Student: A tyrosine in a loop, beside a hydrophobic helix face, marks this site on the DUF2188 domain-containing protein from Cellulomonadaceae.

The target sequence: MEVLGREEATMVQVHTIHDGGQWRNRVDGLQQGTAYDDRSCAVAAGRLIVSELGGTFYGHDVDGHVVESWASSARPRRETVTARYTA

The starting minibinder, 92 residues long: SEKARRNKSLMIEYINLQVFIGSVADKIIDDNELERVPEFTNAVKQFDSVFSKLDLEGLSKQHREIMLQLREEVKIITGAVTAHVKRQAALQ

Structure prediction before any mutation:
Amino acid sequence: MEVLGREEATMVQVHTIHDGGQWRNRVDGLQQGTAYDDRSCAVAAGRLIVSELGGTFYGHDVDGHVVESWASSARPRRETVTARYTA
Amino acid sequence: SEKARRNKSLMIEYINLQVFIGSVADKIIDDNELERVPEFTNAVKQFDSVFSKLDLEGLSKQHREIMLQLREEVKIITGAVTAHVKRQAALQ
Repeated sequence: MEVLGREEATMVQVHTIHDGGQWRNRVDGLQQGTAYDDRSCAVAAGRLIVSELGGTFYGHDVDGHVVESWASSARPRRETVTARYTA
Repeated sequence: SEKARRNKSLMIEYINLQVFIGSVADKIIDDNELERVPEFTNAVKQFDSVFSKLDLEGLSKQHREIMLQLREEVKIITGAVTAHVKRQAALQ
């Protein structure tokens, strides 16, 4: 069988969720160990995972409702860390 | 494959750690939360550990380049945190 493409084989579904007073990403049903105090940081991580690997992102509010969604084909977009920290 | 699934899991953890490292670094540098330095140091240690487990030959060229770029970015962030902490100690 010809592989569907390495990028498609790595595609992910990411949910940013509120759990126990913190925010975490769940990737393909597996909760990641990293927890964020700020929702925006967790969302940024979840969106970056989708941007790099391809797939879909769902951001949940504190009550568990999906309030944002986004889909990406695995095309990298990188904010410039060098500009942020080399000043 | 088992290798592909393991690499996928490692890449996800790696990306998540990189973002976390940046968020903690911002709090140290921008908000002067120096008590977070042990948390930062531990996160960088975990990031390096995950990198050591990645099968770079099993990744696409695009993913390999991204993983290597993220590693260089963490080195830059670490330098910035170190410099900030040194400046704060000098102000004592």

How are edits to the binder judged?

Tutor: Each step is compared with the current lead. Every structure and every effect on binding is a computational prediction, with nothing measured.

Student: If you try Ile12 to Leu, Asp26 to Ser, Ser60 to Ala and Ile76 to Tyr together, what do you anticipate?

Tutor: A predicted decline, so the starting design stays. In the binder's first helix, Ile12 nestles among target Val27, Gln32, Ile49 and Leu53, while Asp26 forms a salt bridge with target Arg84 and a hydrogen bond with Tyr85. Binder Ser60 and Ile76 only graze the target. The variant cannot be placed reliably, and no single edit can be blamed.

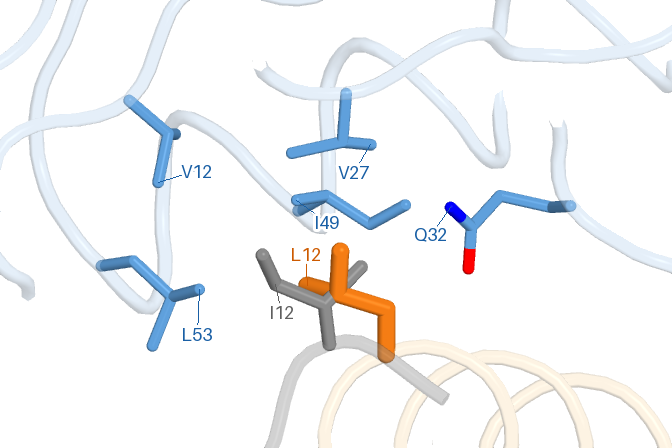
Ile12 to Leu, with the old side chain gray, the new one orange, and target Val12, Val27, Gln32, Ile49 and Leu53 blue. Throughout, dashed lines are the polar contacts of just the one model drawn; only those that persist from model to model count as bonds in the text.

Student: Gly22 to Arg: good idea or bad idea for binding?

Tutor: Bad idea; predicted binding drops. Gly22, in the first helix, just brushes target Tyr85. A long, charged side chain may not fit where glycine sits, though there is no dependable pose to confirm that.

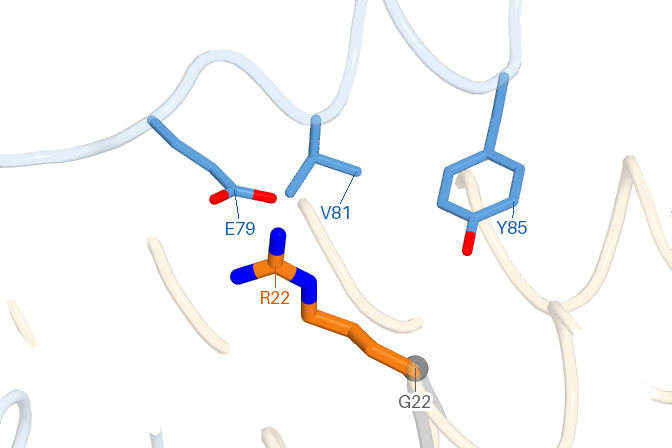
Gly22 to Arg, laid onto the earlier pose, near target Glu79, Val81 and Tyr85.

Student: Would you expect Ile76 to Phe to help the binder engage?

Tutor: No, it is predicted to hinder engagement. Ile76, in the third helix, lightly touches target Thr82 and Tyr85. An aromatic ring may be too bulky there, but the variant's placement is uncertain.

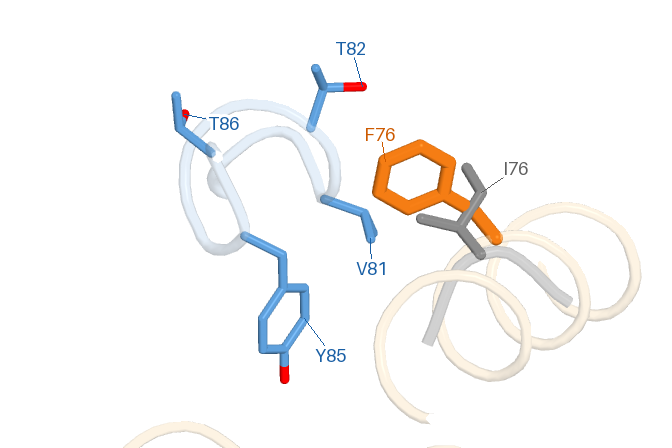
Ile76 to Phe, with target Val81, Thr82, Tyr85 and Thr86.

Student: What do you anticipate from Leu17 to Lys, Gln18 to Tyr, Asp26 to Arg and Asp30 to His?

Tutor: A predicted improvement, and all four first-helix edits enter the current lead. Tyr18 rests against target Leu48, which glutamine hardly reaches, while Lys17 grazes target Thr34 as leucine does. Both aspartates' salt bridges to target Arg84 disappear, and Arg26 puts a like charge near it. Elsewhere, binder Ile76 gains packing on target Val81, and binder His63 loses its hydrogen bond to the backbone of target Glu52. The added packing may outweigh these costs, but no edit earns the credit alone.

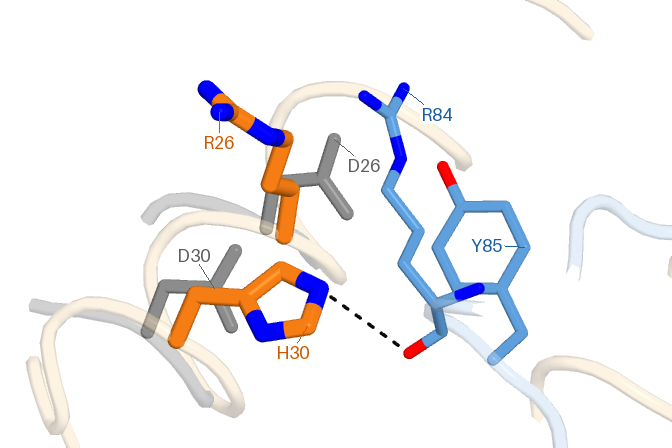
Asp26 to Arg and Asp30 to His, with target Arg84 and Tyr85.

Student: Is Ile12 to Glu a good idea or a bad one?

Tutor: A bad one; predicted binding falls sharply. Ile12 lies against target Val27, Gln32 and Ile49, a largely hydrophobic patch. No trustworthy pose emerges for the variant, but burying a carboxylate there would probably strip away its water without offering a compensating charge.

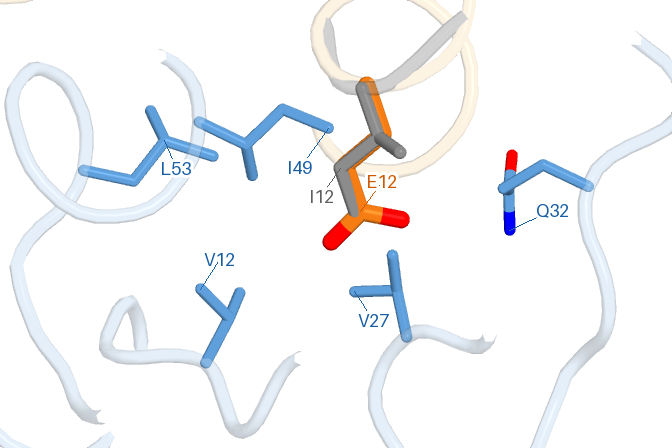
Ile12 to Glu, laid onto the earlier pose, among target Val27, Gln32, Ile49 and Leu53.

Student: Would Glu73 to Asn help engagement?

Tutor: No, it is expected to hinder it. Glu73, in the third helix, leans on target Val81. The shorter asparagine might lose that contact, but its pose is too uncertain to explain the decline.

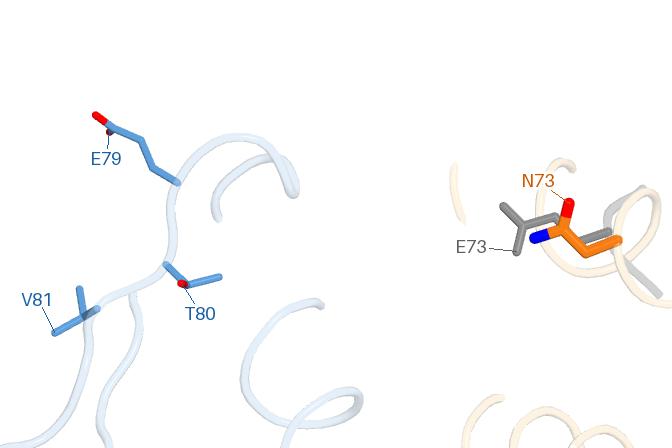
Glu73 to Asn, with target Glu79, Thr80 and Val81.

Student: If you try Ile66 to Phe, what happens to binding?

Tutor: A large predicted improvement, and Phe66 joins the current lead. From the third helix, isoleucine packs only against target Glu52, whereas the ring also reaches Leu48 and Arg77. A broad, flat side chain plausibly covers both the leucine and the carbon stems of those charged residues. The gain comes even though binder Glu73, Ile76 and Ile77 all lose their packing against target Val81.

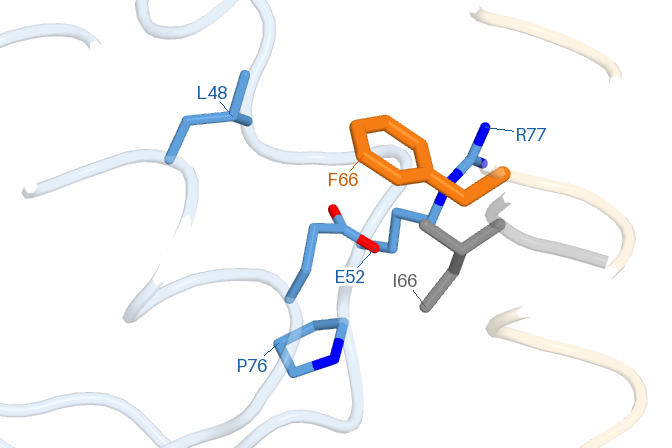
Ile66 to Phe, with target Leu48, Glu52, Pro76 and Arg77.

Student: Lys8 to Arg: good idea or bad?

Tutor: Neither, really. Predicted binding holds steady, so Lys8 stays in the first helix. Arginine keeps the salt bridge with target Asp28 and adds packing and a backbone hydrogen bond at target Thr10. Binder Ile15 meanwhile loses its packing against target Glu52, which may offset the additions.

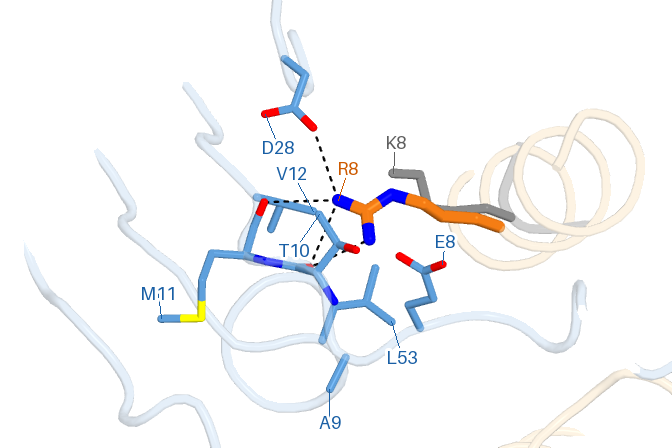
Lys8 to Arg, with target Thr10, Met11 and Asp28.

Student: Would you expect Lys8 to Ile, Arg26 to Glu, Lys27 to Arg and Glu73 to Asn to help together?

Tutor: No, modelled engagement seems unaffected, and none is kept. Ile8 trades the salt bridge with target Asp28 for packing on Thr10. Glu26 pairs with target Arg84 and rests on Tyr85, Arg27 pairs with target Asp38, and Asn73 meets target Thr82. Binder His63 gains a hydrogen bond to target Glu52, while binder Val19 slips off target Tyr36. Gains and losses may cancel, but they cannot be separated here.

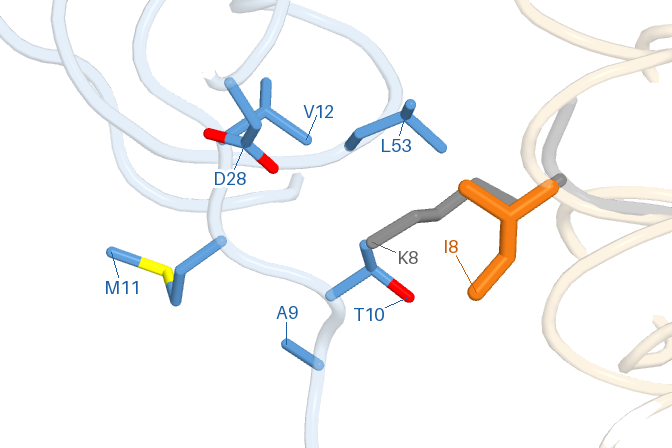
Lys8 to Ile, with target Thr10, Asp28 and Leu53.

Student: What outcome do you anticipate for Glu73 to Met?

Tutor: A steep predicted decline. Neither the glutamate in the current lead nor the methionine holds a steady contact with the target, so the contacts do not explain it.

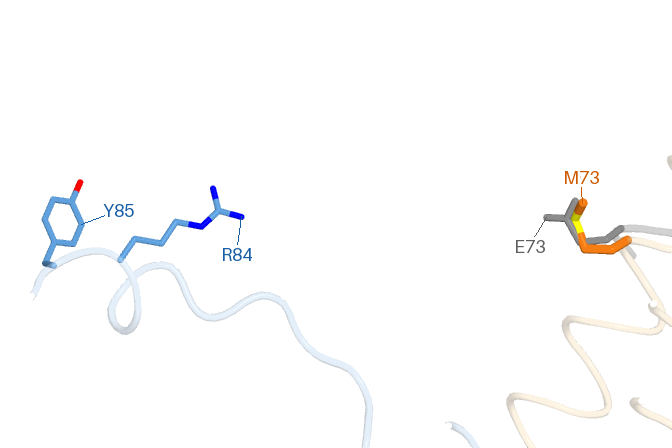
Glu73 to Met, with target Arg84 and Tyr85.

Student: Is Phe66 to Met good or bad for binding?

Tutor: Bad; computed binding drops a long way. Methionine still lies against target Leu48 and Glu52 but misses Arg77, and binder Glu73 returns to target Val81. A flexible chain seems a poor substitute for the rigid ring, even though both are hydrophobic.

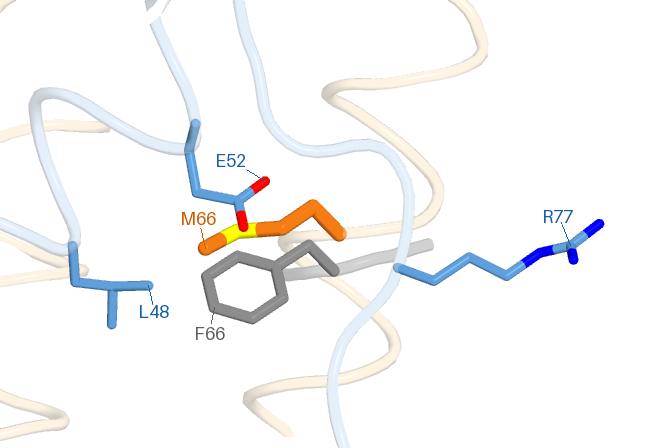
Phe66 to Met, with target Leu48, Glu52 and Arg77.

Student: Would Glu73 to Tyr help the binder engage?

Tutor: No, predicted engagement is about the same, and Glu73 stays. Like glutamate, tyrosine finds no lasting partner on the target, so its ring apparently adds nothing here.

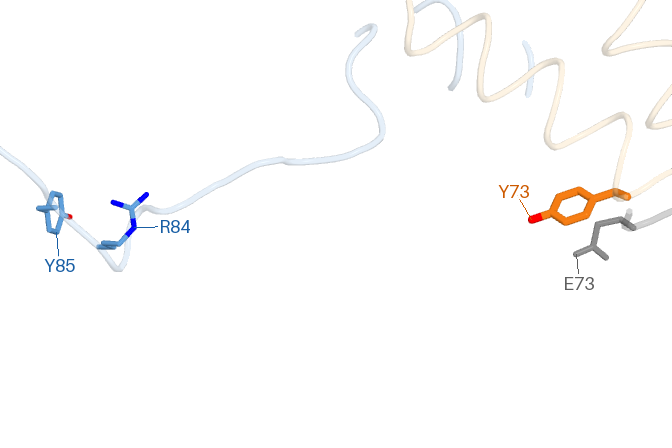
Glu73 to Tyr, with target Arg84 and Tyr85.

Student: If you try Phe66 to Pro, what do you expect?

Tutor: A decline in predicted binding. Proline only skims target Glu52 and Arg78, giving up the ring's packing, and it may also strain the helix. Binder Tyr18 gains a hydrogen bond to target Arg84, and binder Glu73 and Ile76 settle on target Val81. Those contacts might be why the drop is smaller than with methionine.

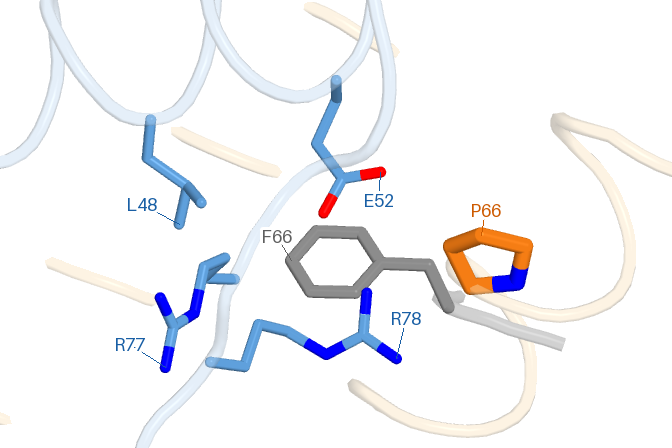
Phe66 to Pro, with target Leu48, Glu52, Arg77 and Arg78.

Student: Glu73 to Val: good idea or bad idea?

Tutor: Bad idea; predicted binding is far weaker. Yet valine gains packing on target Thr82 where glutamate has no steady partner, and binder Asn16 gains packing on target Tyr36, so the contacts leave this unexplained. Valine suits helices poorly, but that cannot account for helix-friendly methionine faring badly too.

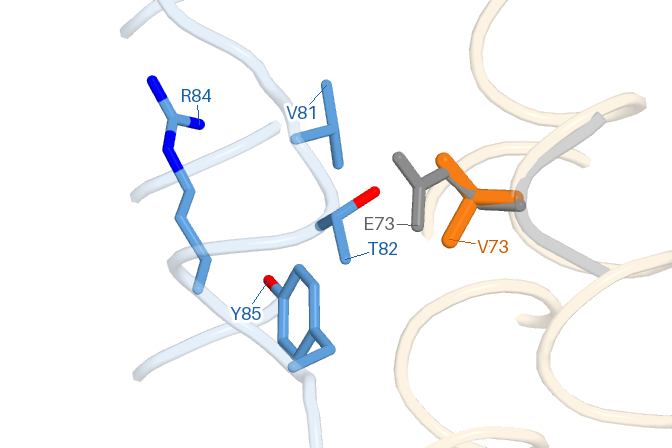
Glu73 to Val, with target Val81, Thr82, Arg84 and Tyr85.

Student: Would you expect Lys27 to Thr to help?

Tutor: No, it is predicted to hinder engagement severely. Lys27, in the first helix, makes only glancing contact with target Asp37 and Asp38, and threonine has no steady contact at all. Opposite charges attract without tight packing, so a long, positive side chain probably matters beside this acidic loop. That fits arginine being tolerated in the earlier combined step.

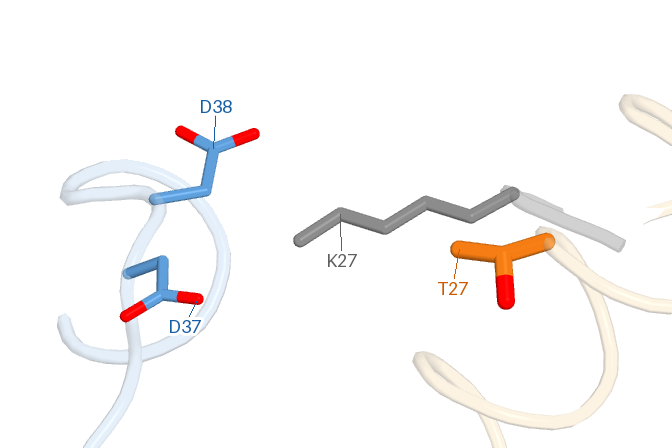
Lys27 to Thr, with target Asp37 and Asp38.

Student: What do you anticipate from Tyr18 to Thr?

Tutor: Essentially no predicted change, so Tyr18 remains. Threonine gives up the packing against target Leu48 and makes no steady replacement. That contact seems dispensable in the current lead, perhaps because binder Phe66 also covers the leucine.

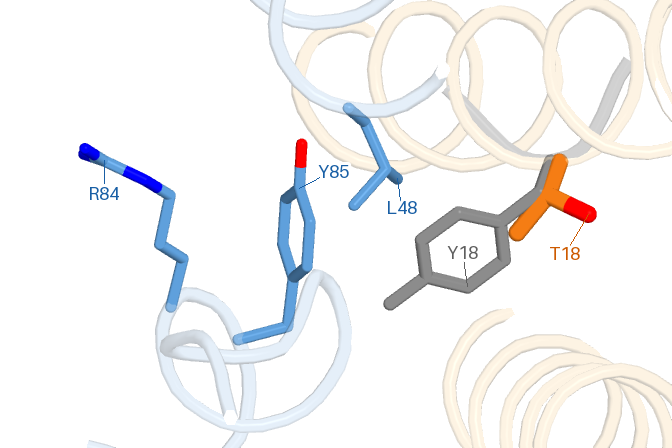
Tyr18 to Thr, with target Leu48, Arg84 and Tyr85.

Student: Asn16 to Gln: good or bad for binding?

Tutor: Good; predicted affinity rises, and Gln16 enters the current lead. Asparagine, in the first helix, packs against target Thr34 and hydrogen-bonds with Tyr36. Glutamine keeps that packing and the backbone hydrogen bond, gives up the other link to the tyrosine, and now hydrogen-bonds to target Asn25 and Gln32 while lying against Gln32 and Ile49. Its extra methylene apparently carries the amide to polar partners beyond asparagine's reach. Binder Val19 also gains packing on target Cys41.

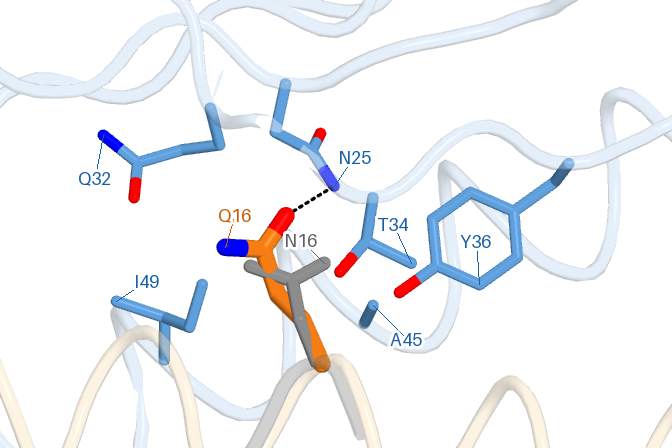
Asn16 to Gln, with target Asn25, Gln32, Thr34, Tyr36 and Ile49.

Student: Would Gln62 to Met help engagement?

Tutor: No, computed engagement seems unchanged, and Gln62 is retained. Glutamine, in the third helix, grazes target Glu52, while methionine lies against target Pro76 and Arg77. The contacts do not show why this extra packing brings no benefit.

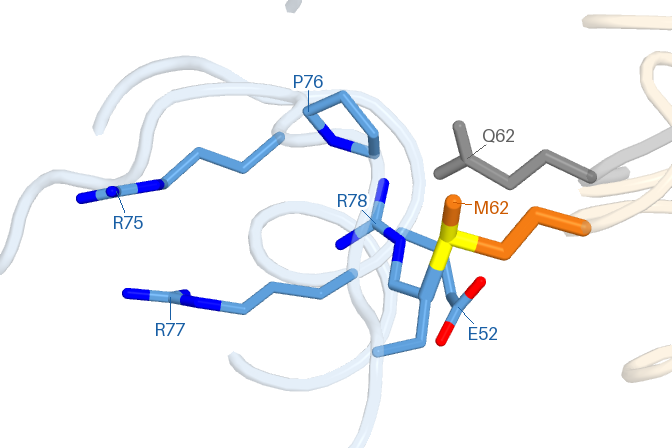
Gln62 to Met, with target Glu52, Pro76 and Arg77.

Student: Which design comes out best overall?

Tutor: The one carrying Asn16 to Gln, Leu17 to Lys, Gln18 to Tyr, Asp26 to Arg, Asp30 to His and Ile66 to Phe. It is predicted to bind far better than the start, with a confidently modelled interface.

Its sequence: SEKARRNKSLMIEYIQKYVFIGSVARKIIHDNELERVPEFTNAVKQFDSVFSKLDLEGLSKQHREFMLQLREEVKIITGAVTAHVKRQAALQ

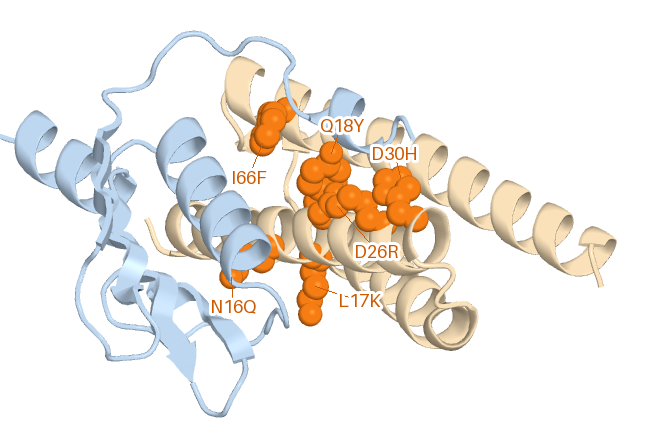
The whole final complex, with the target pale blue, the binder pale orange, and side chains that differ from the start as orange spheres.

Student: So what does this target want from a binder?

Tutor: The predictions favor a hydrophobic stripe along the first helix. Binder Ile12 sits among target Val27, Gln32, Ile49 and Leu53, and binder Ile15 meets target Leu48, Ile49 and Glu52. Binder Val19, Phe20 and Ser23 cover the region around target Tyr36 and Cys41, though of these five positions only 12 is probed by edits.

They also favor polar side chains with enough reach: glutamine at binder position 16 for target Asn25 and Gln32, and a positive charge at 27, where lysine forms salt bridges with target Asp37 and Asp38 in the final model. Binder Lys17 adds a hydrogen bond to target Thr34. On the third helix, they favor phenylalanine at 66 over target Leu48 and Glu52, with binder His63 alongside. The ring's contact with target Arg77 is absent from the final model, so it may not be essential.

They argue against a negative charge at binder position 12, arginine at 22, a short neutral residue at 27, and methionine or proline at 66. Phenylalanine at 76 also fares poorly, as do methionine, valine and asparagine as lone edits at 73. Added contacts around target Thr10, Pro76 or Arg84 bring no net predicted gain in these steps.